# Shaping a minibinder for a PadR-family protein

The surface this binder covers has three parts: a helical patch bearing basic side chains, a pair of strands with an exposed tryptophan, and a proline-rich loop between those strands. It belongs to the target, a transcription regulator PadR N-terminal domain-containing protein.

Target sequence: MALRRGMLEPVVLATVEHHQRYAGEIAERLRAAGFPVQDGTLHPLLNRLRREGLVVHEWHESPTGPPRKYLTLSEDGRVQLEQFRAYFHTLASMLDSIGR

Starting binder, 94 residues: SERERERERERRAFKESLADKLYDLIDYAEADKIDKDSIIDKLTEFAGWFKGGDEVSYDIKKIIKKIIKKIKEAKNLEESIQVLKSFIKVLLKN

A model of the two together, with the target as the first chain:
């Protein structure tokens, strides 16, 4: 519960680290990775990440479908994601050592 | 039929696209970055991005027109935000 909520931001940032994706694609990637997020949670989170400058968006027209809002990681978002990764590695190491 | 399933998937995608735009407008409105008239202008512009000549494109444009009508009837920005939120619920219901 609390751990899953604390992981929401880093897992969402990771989905757009190397790919531009619209919200539906982000949701599908999370579901496929075993971390499903409801639309009512995902959309406000994406808006907050944009507001904080961690993701940027571009609207793209499509000749065969609806216009889509594609998201990518900003430079600040990349830095933030790397800090999350470093912290998670620290926690994993601490759990291994403190239990000895 | 397969044609009906394809059309239904297309309708869902168009509704999700519009919902994303409504979320954008709510976000800007709650940050005091956009007013009621600007919301109407951006929705009008967005409607023009649905350039298909098919039934799904026509239907989504009608929904946008309904949203604009309701926002024109709203007394202020706060009521406009509530209109946007209510349509998101309708769009994502199925």
């Amino acid at each position: 519960m609390a751990l899953r909520r604390g992981m929401l931001e880093p897992v969402v940032l990771a989905t757009v680290e190397h790919h531009q994706r619209y919200a539906g694609e982000i949701a599908e990637r999370l579901r496929a990775a075993g971390f499903p997020v409801q639309d009512g949670t995902l959309h406000p989170l994406l808006n907050r990440l944009r507001r904080e400058g961690l993701v940027v968006h571009e609207w793209h027209e499509s000749p065969t479908g609806p216009p889509r809002k594609y998201l990518t990681l900003s430079e600040d978002g990349r830095v933030q994601l790397e800090q999350f990764r470093a912290y998670f590695h620290t926690l994993a190491s601490m759990l291994d050592s403190i239990g000895r | 039929s397969e044609r009906e399933r394809e059309r239904e998937r297309e309708r869902r995608a168009f509704k999700e696209s519009l919902a994303d735009k409504l979320y954008d407008l709510i976000d800007y409105a709650e940050a005091d970055k956009i007013d009621k008239d600007s919301i109407i202008d951006k929705l009008t512009e967005f409607a023009g991005w649905f350039k298909g000549g098919d039934e799904v494109s026509y239907d989504i444009k009608k929904i946008i027109k309904k949203i604009i009508k309701k926002i024109k009837e709203a007394k202020n920005l706060e009521e406009s935000i509530q209109v946007l939120k209510s349509f998101i619920k309708v769009l994502l219901k199925n």

The binder lays its first helix across this surface, supported by aromatic residues from its second helix and the following loop. Every structure and outcome here comes from modelling, and none has been checked by experiment. Each trial is compared with the working design, the best so far. Mutations are always in the binder.

## Trial 1: F14Y and A19I

Problem: In the first helix, F14 rests against target G65 and P66, while A19 has no lasting contact. What happens when both grow?

Solution: Predicted binding is stronger, and both mutations enter the working design. Y14 keeps the loop contacts, I19 grazes target H43, and binder E16 gains a salt bridge to target R68. Neither mutation can be credited alone.

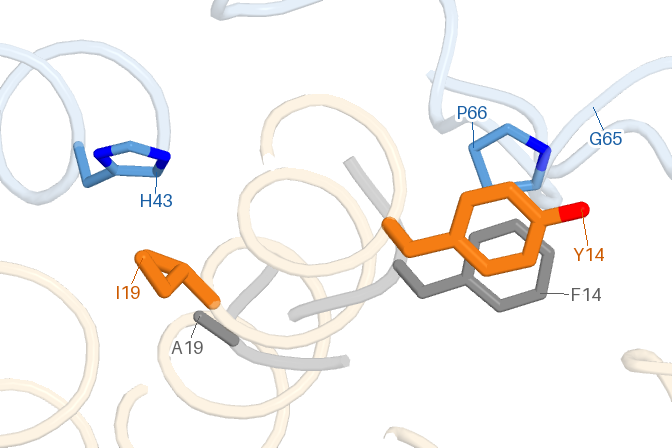
F14Y and A19I beside target H43, G65 and P66, with old side chains gray, new ones orange and target residues blue. The close-ups each come from a single predicted structure, whose polar contacts are dashed; the description keeps to bonds found in a majority of the models.

## Trial 2: I19P and K51E

Problem: I19 brushes target H43, and the loop residue K51 brushes target E61. How do proline and glutamate fare in their places?

Solution: The pair is computed to be highly unfavorable and is dropped. The model finds no reliable binding arrangement. Proline may disrupt the first helix and glutamate may repel E61, but their effects cannot be separated.

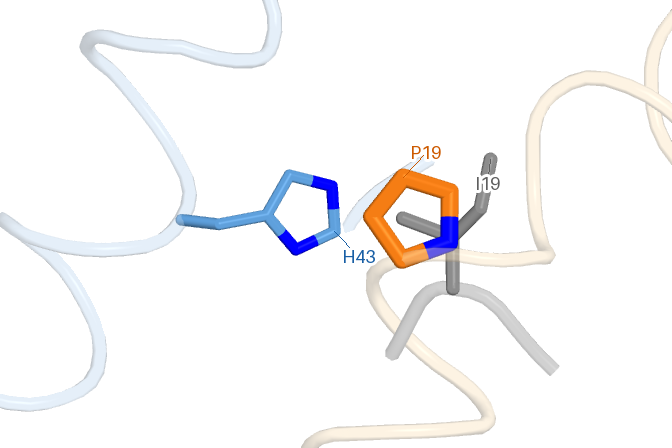
I19P near target H43.

## Trial 3: W49F

Problem: W49, in the second helix, touches target W59, E61 and P67. What does a smaller aromatic do?

Solution: Predicted binding hardly changes, so W49 stays. Phenylalanine loses W59 but retains E61 and P67, suggesting that one ring supplies most of what is needed.

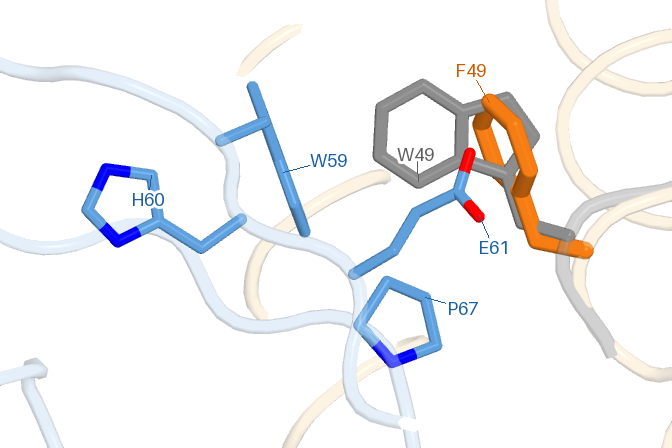
W49F with target W59, H60, E61 and P67.

## Trial 4: F50Y

Problem: The loop residue F50 lies against target P66 and P67. What follows from adding a hydroxyl?

Solution: The mutation is predicted to destabilize the complex and is set aside. Y50 touches only P67, and contacts along the first helix rearrange. The polar hydroxyl may be awkward to accommodate beside the prolines.

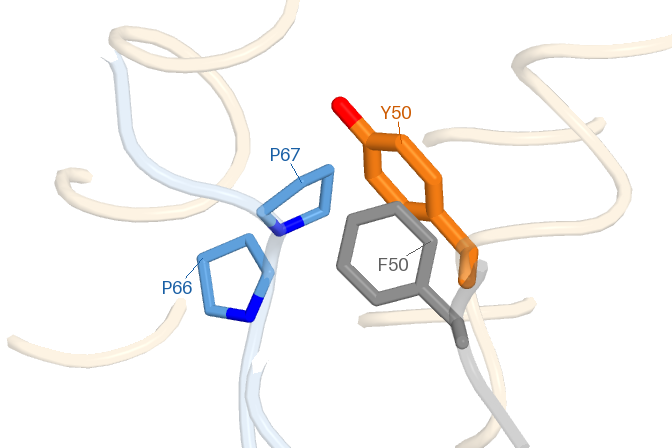
F50Y beside target P66 and P67.

## Trial 5: E16K

Problem: E16 forms a salt bridge with target R68. What if its charge is reversed?

Solution: Predicted binding is weaker, and E16 remains. Lysine pairs with target D39 instead, while binder Y23 loses target H43 and binder F50 loses target P66. The new bridge apparently does not repay these losses.

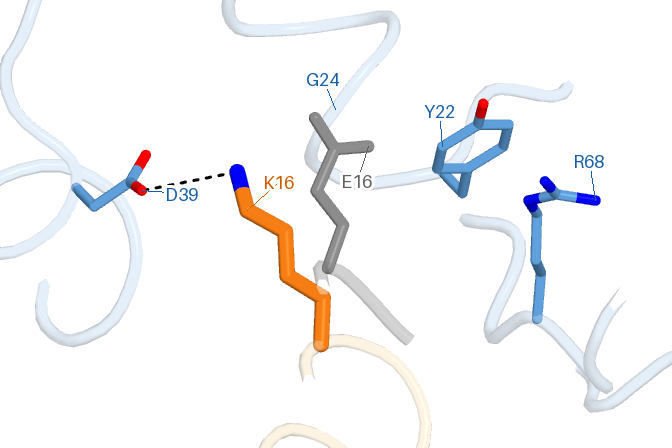
E16K among target Y22, G24, D39 and R68.

## Trial 6: D24W

Problem: D24 hydrogen-bonds to target W59 and forms a salt bridge with target K69. How does a large aromatic compare?

Solution: It is predicted to destabilize the complex severely and is discarded. W24 hydrogen-bonds to target H57 but loses both original partners, although binder D20 now pairs with K69. A compact carboxylate probably suits this site because it can engage the indole NH and the lysine together.

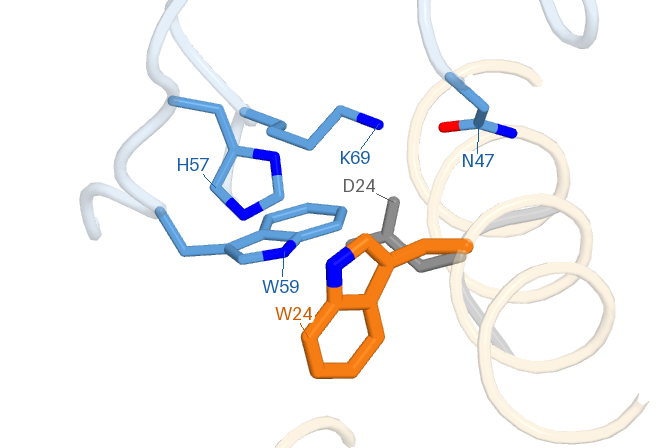
D24W with target N47, H57, W59 and K69.

## Trial 7: D27E

Problem: D27 touches target N47 and forms salt bridges with target R50 and R51. Does an extra methylene matter?

Solution: The computed result is essentially neutral, so D27 stays. Glutamate preserves both bridges and adds a hydrogen bond to N47. The flexible arginines can presumably reach an acid of either length.

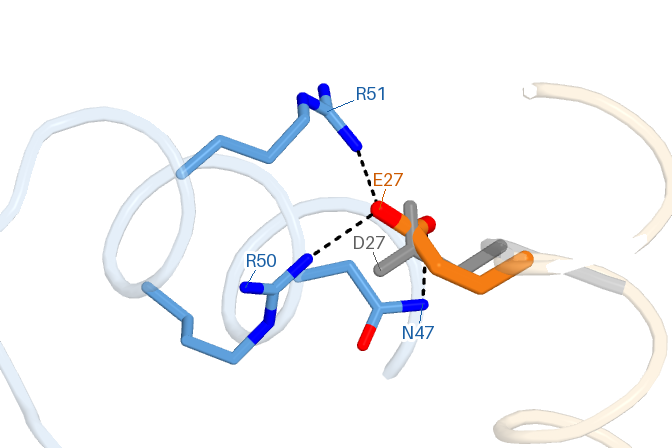
D27E facing target N47, R50 and R51.

## Trial 8: Y14E

Problem: Y14 covers target G65 and P66. What happens with an acid there?

Solution: Predicted binding is much weaker, and Y14 is retained. E14 touches only P66. Elsewhere, binder W49 loses target W59, and binder E16 sits near the like-charged target D39. A broad ring likely fits the glycine-proline surface better than a charged chain.

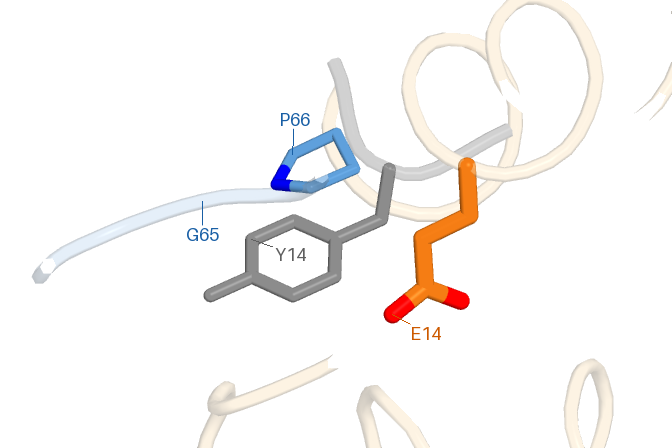
Y14E beside target G65 and P66.

## Trial 9: Y14D and D24N

Problem: Y14 meets target G65 and P66, and D24 engages target W59 and K69. What if the first gains a negative charge and the second loses one?

Solution: This combination is computed to be strongly unfavorable and goes no further. The binder shifts: D14 keeps P66 and takes over target R68 from binder E16, while N24 holds no lasting contact. Either mutation could be responsible, since earlier replacements at both positions were costly.

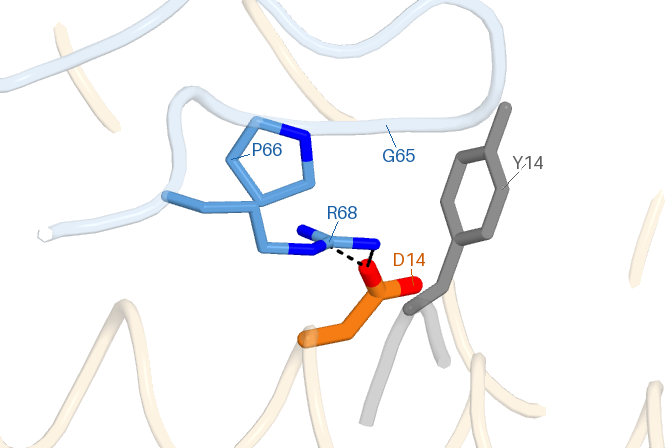
Y14D with target G65, P66 and R68.

## Trial 10: S17T

Problem: S17 touches target P66 and hydrogen-bonds to the backbone of target P67. What does an added methyl do?

Solution: Predicted binding weakens, so serine stays. Threonine keeps both interactions, but binder F50 loses P66 and binder D27 loses target N47. The branched side chain may nudge its neighbors out of place.

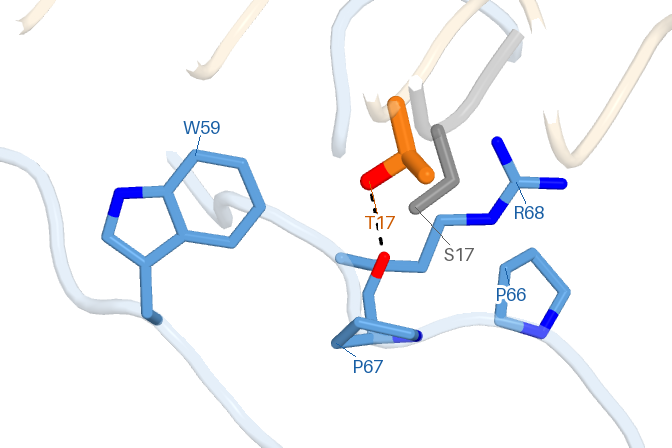
S17T with target W59, P66, P67 and R68.

## Trial 11: K21R

Problem: K21 lies against target W59. How does arginine compare?

Solution: The mutation is predicted to stabilize the complex and joins the working design. R21 has the same partner, so the contacts alone do not explain the gain. Its flat guanidinium group may sit better against the indole ring.

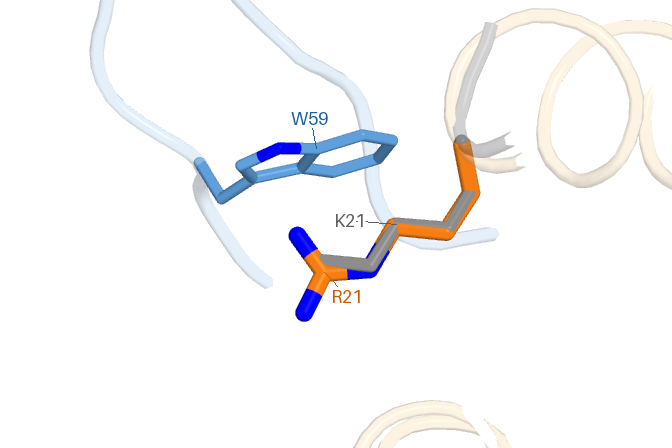
K21R beside target W59.

## Trial 12: D27T

Problem: D27 meets target N47 and pairs with target R50 and R51. What happens with a neutral, polar side chain?

Solution: The change is computed to be unfavorable, and D27 remains. Threonine touches both arginines and hydrogen-bonds to R50, but forms no salt bridge. The bridge from binder E16 to target R68 also disappears. Since glutamate was tolerated, negative charge seems to matter more than length.

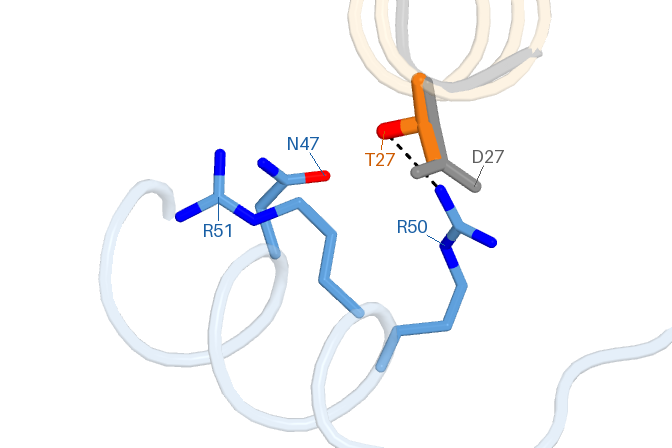
D27T near target N47, R50 and R51, with the old binder laid onto the new pose.

## Trial 13: S17T

Problem: S17 still touches target P66 and hydrogen-bonds to P67. How does threonine fare now that binder R21 is present?

Solution: Again predicted binding is weaker, and serine is kept. T17 retains those contacts and adds target W59, yet binder F50 once more loses P66. The repetition supports the idea that space here is tight.

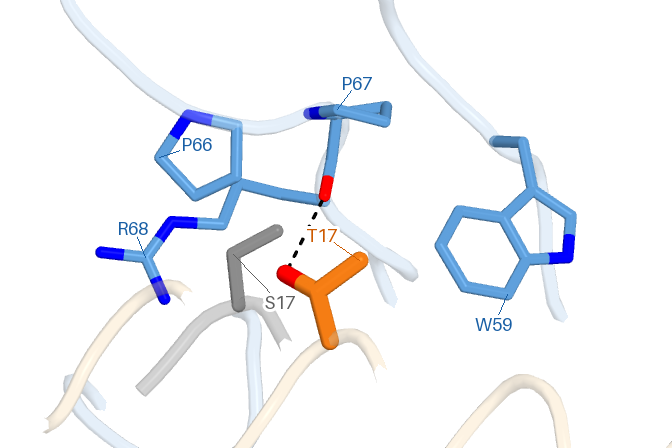
S17T among target W59, P66, P67 and R68.

## Trial 14: A31H

Problem: A31, late in the first helix, has no lasting target contact. What does histidine do there?

Solution: It is computed to be favorable and is carried forward. H31 reaches target R51, and binder D20 gains a salt bridge with target K69, although binder Y28 loses a hydrogen bond to target H57. The ring plausibly extends the interface at its edge.

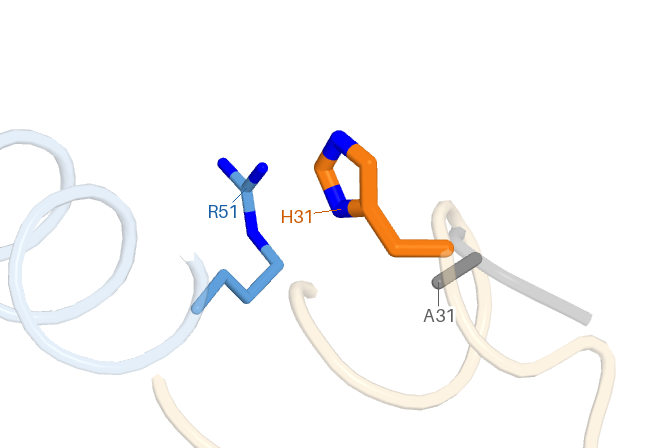
A31H next to target R51.

## Trial 15: D20I

Problem: D20 touches target W59, hydrogen-bonds to target H43 and pairs with target K69. What if it becomes hydrophobic?

Solution: Predicted binding is about the same, so D20 stays. Isoleucine touches all three residues, plus target A23. Nonpolar contact may offset the lost polar bonds, which include the bridge from binder E16 to target R68.

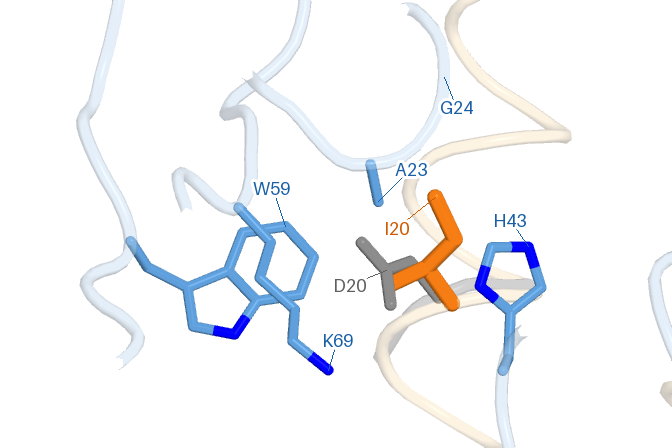
D20I among target A23, G24, H43, W59 and K69.

## Trial 16: F50V

Problem: F50 rests on target P66 and P67. How does a small nonpolar side chain fare?

Solution: Computed stability barely moves, and F50 is retained. Valine touches only P67, while binder Y14 gains a hydrogen bond to the backbone of target G65. Tyrosine also gave up P66, so its penalty more likely reflects bulk or polarity than that lost contact alone.

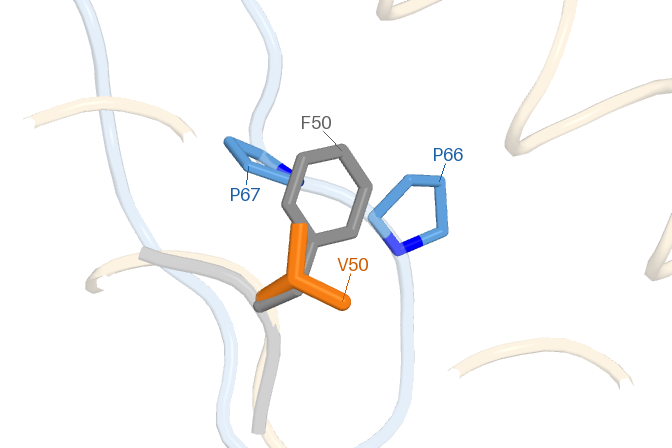
F50V beside target P66 and P67.

## Trial 17: L92V

Problem: L92, in the fourth helix, touches target D39. What does shortening it do?

Solution: The predicted effect is negligible, and L92 stays. Valine only skims D39, suggesting that this nonpolar contact with an acid contributes little.

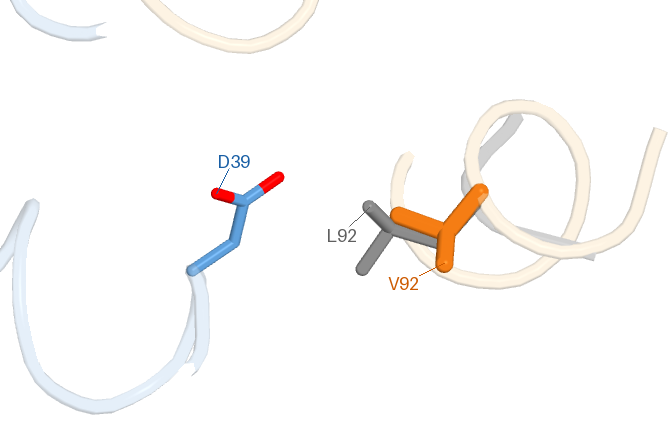
L92V near target D39.

## The final design

The best design carries F14Y, A19I, K21R and A31H. Its predicted binding is much stronger than the starting binder's, and its interface is modelled with confidence.

Final sequence: SERERERERERRAYKESLIDRLYDLIDYAEHDKIDKDSIIDKLTEFAGWFKGGDEVSYDIKKIIKKIIKKIKEAKNLEESIQVLKSFIKVLLKN

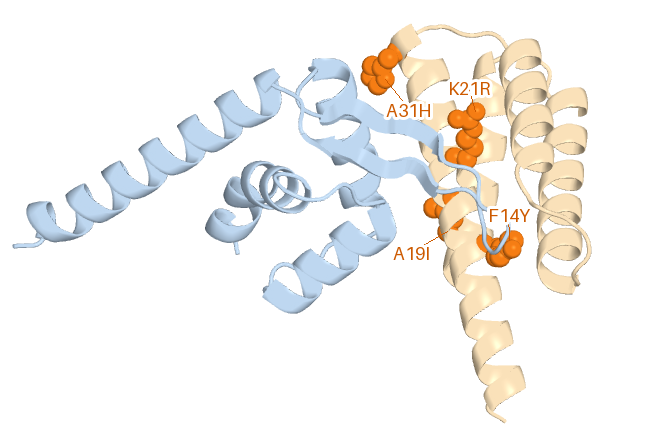
The final complex, with the target pale blue, the binder pale orange and side chains that differ from the start as orange spheres.

## What this target wants from a binder

The predictions favor a first helix that matches each part of the surface. Against the target's proline-rich loop, they favor an aromatic at binder position 14 and a small serine at 17. Against target W59, arginine at 21 does better than lysine. Acids suit the target's basic residues: binder E16 faces R68, binder D24 faces K69, and aspartate or glutamate at 27 faces R50 and R51. Histidine at 31 adds a contact with target R51.

Other binder positions appear more forgiving: 20 accepts aspartate or isoleucine, 49 tryptophan or phenylalanine, 50 phenylalanine or valine, and 92 leucine or valine.

The predictions argue against an acid at 14, lysine at 16, threonine at 17 or 27, tryptophan at 24 and tyrosine at 50. Proline at 19 and asparagine at 24 are also suspect, though each was tried only alongside another mutation.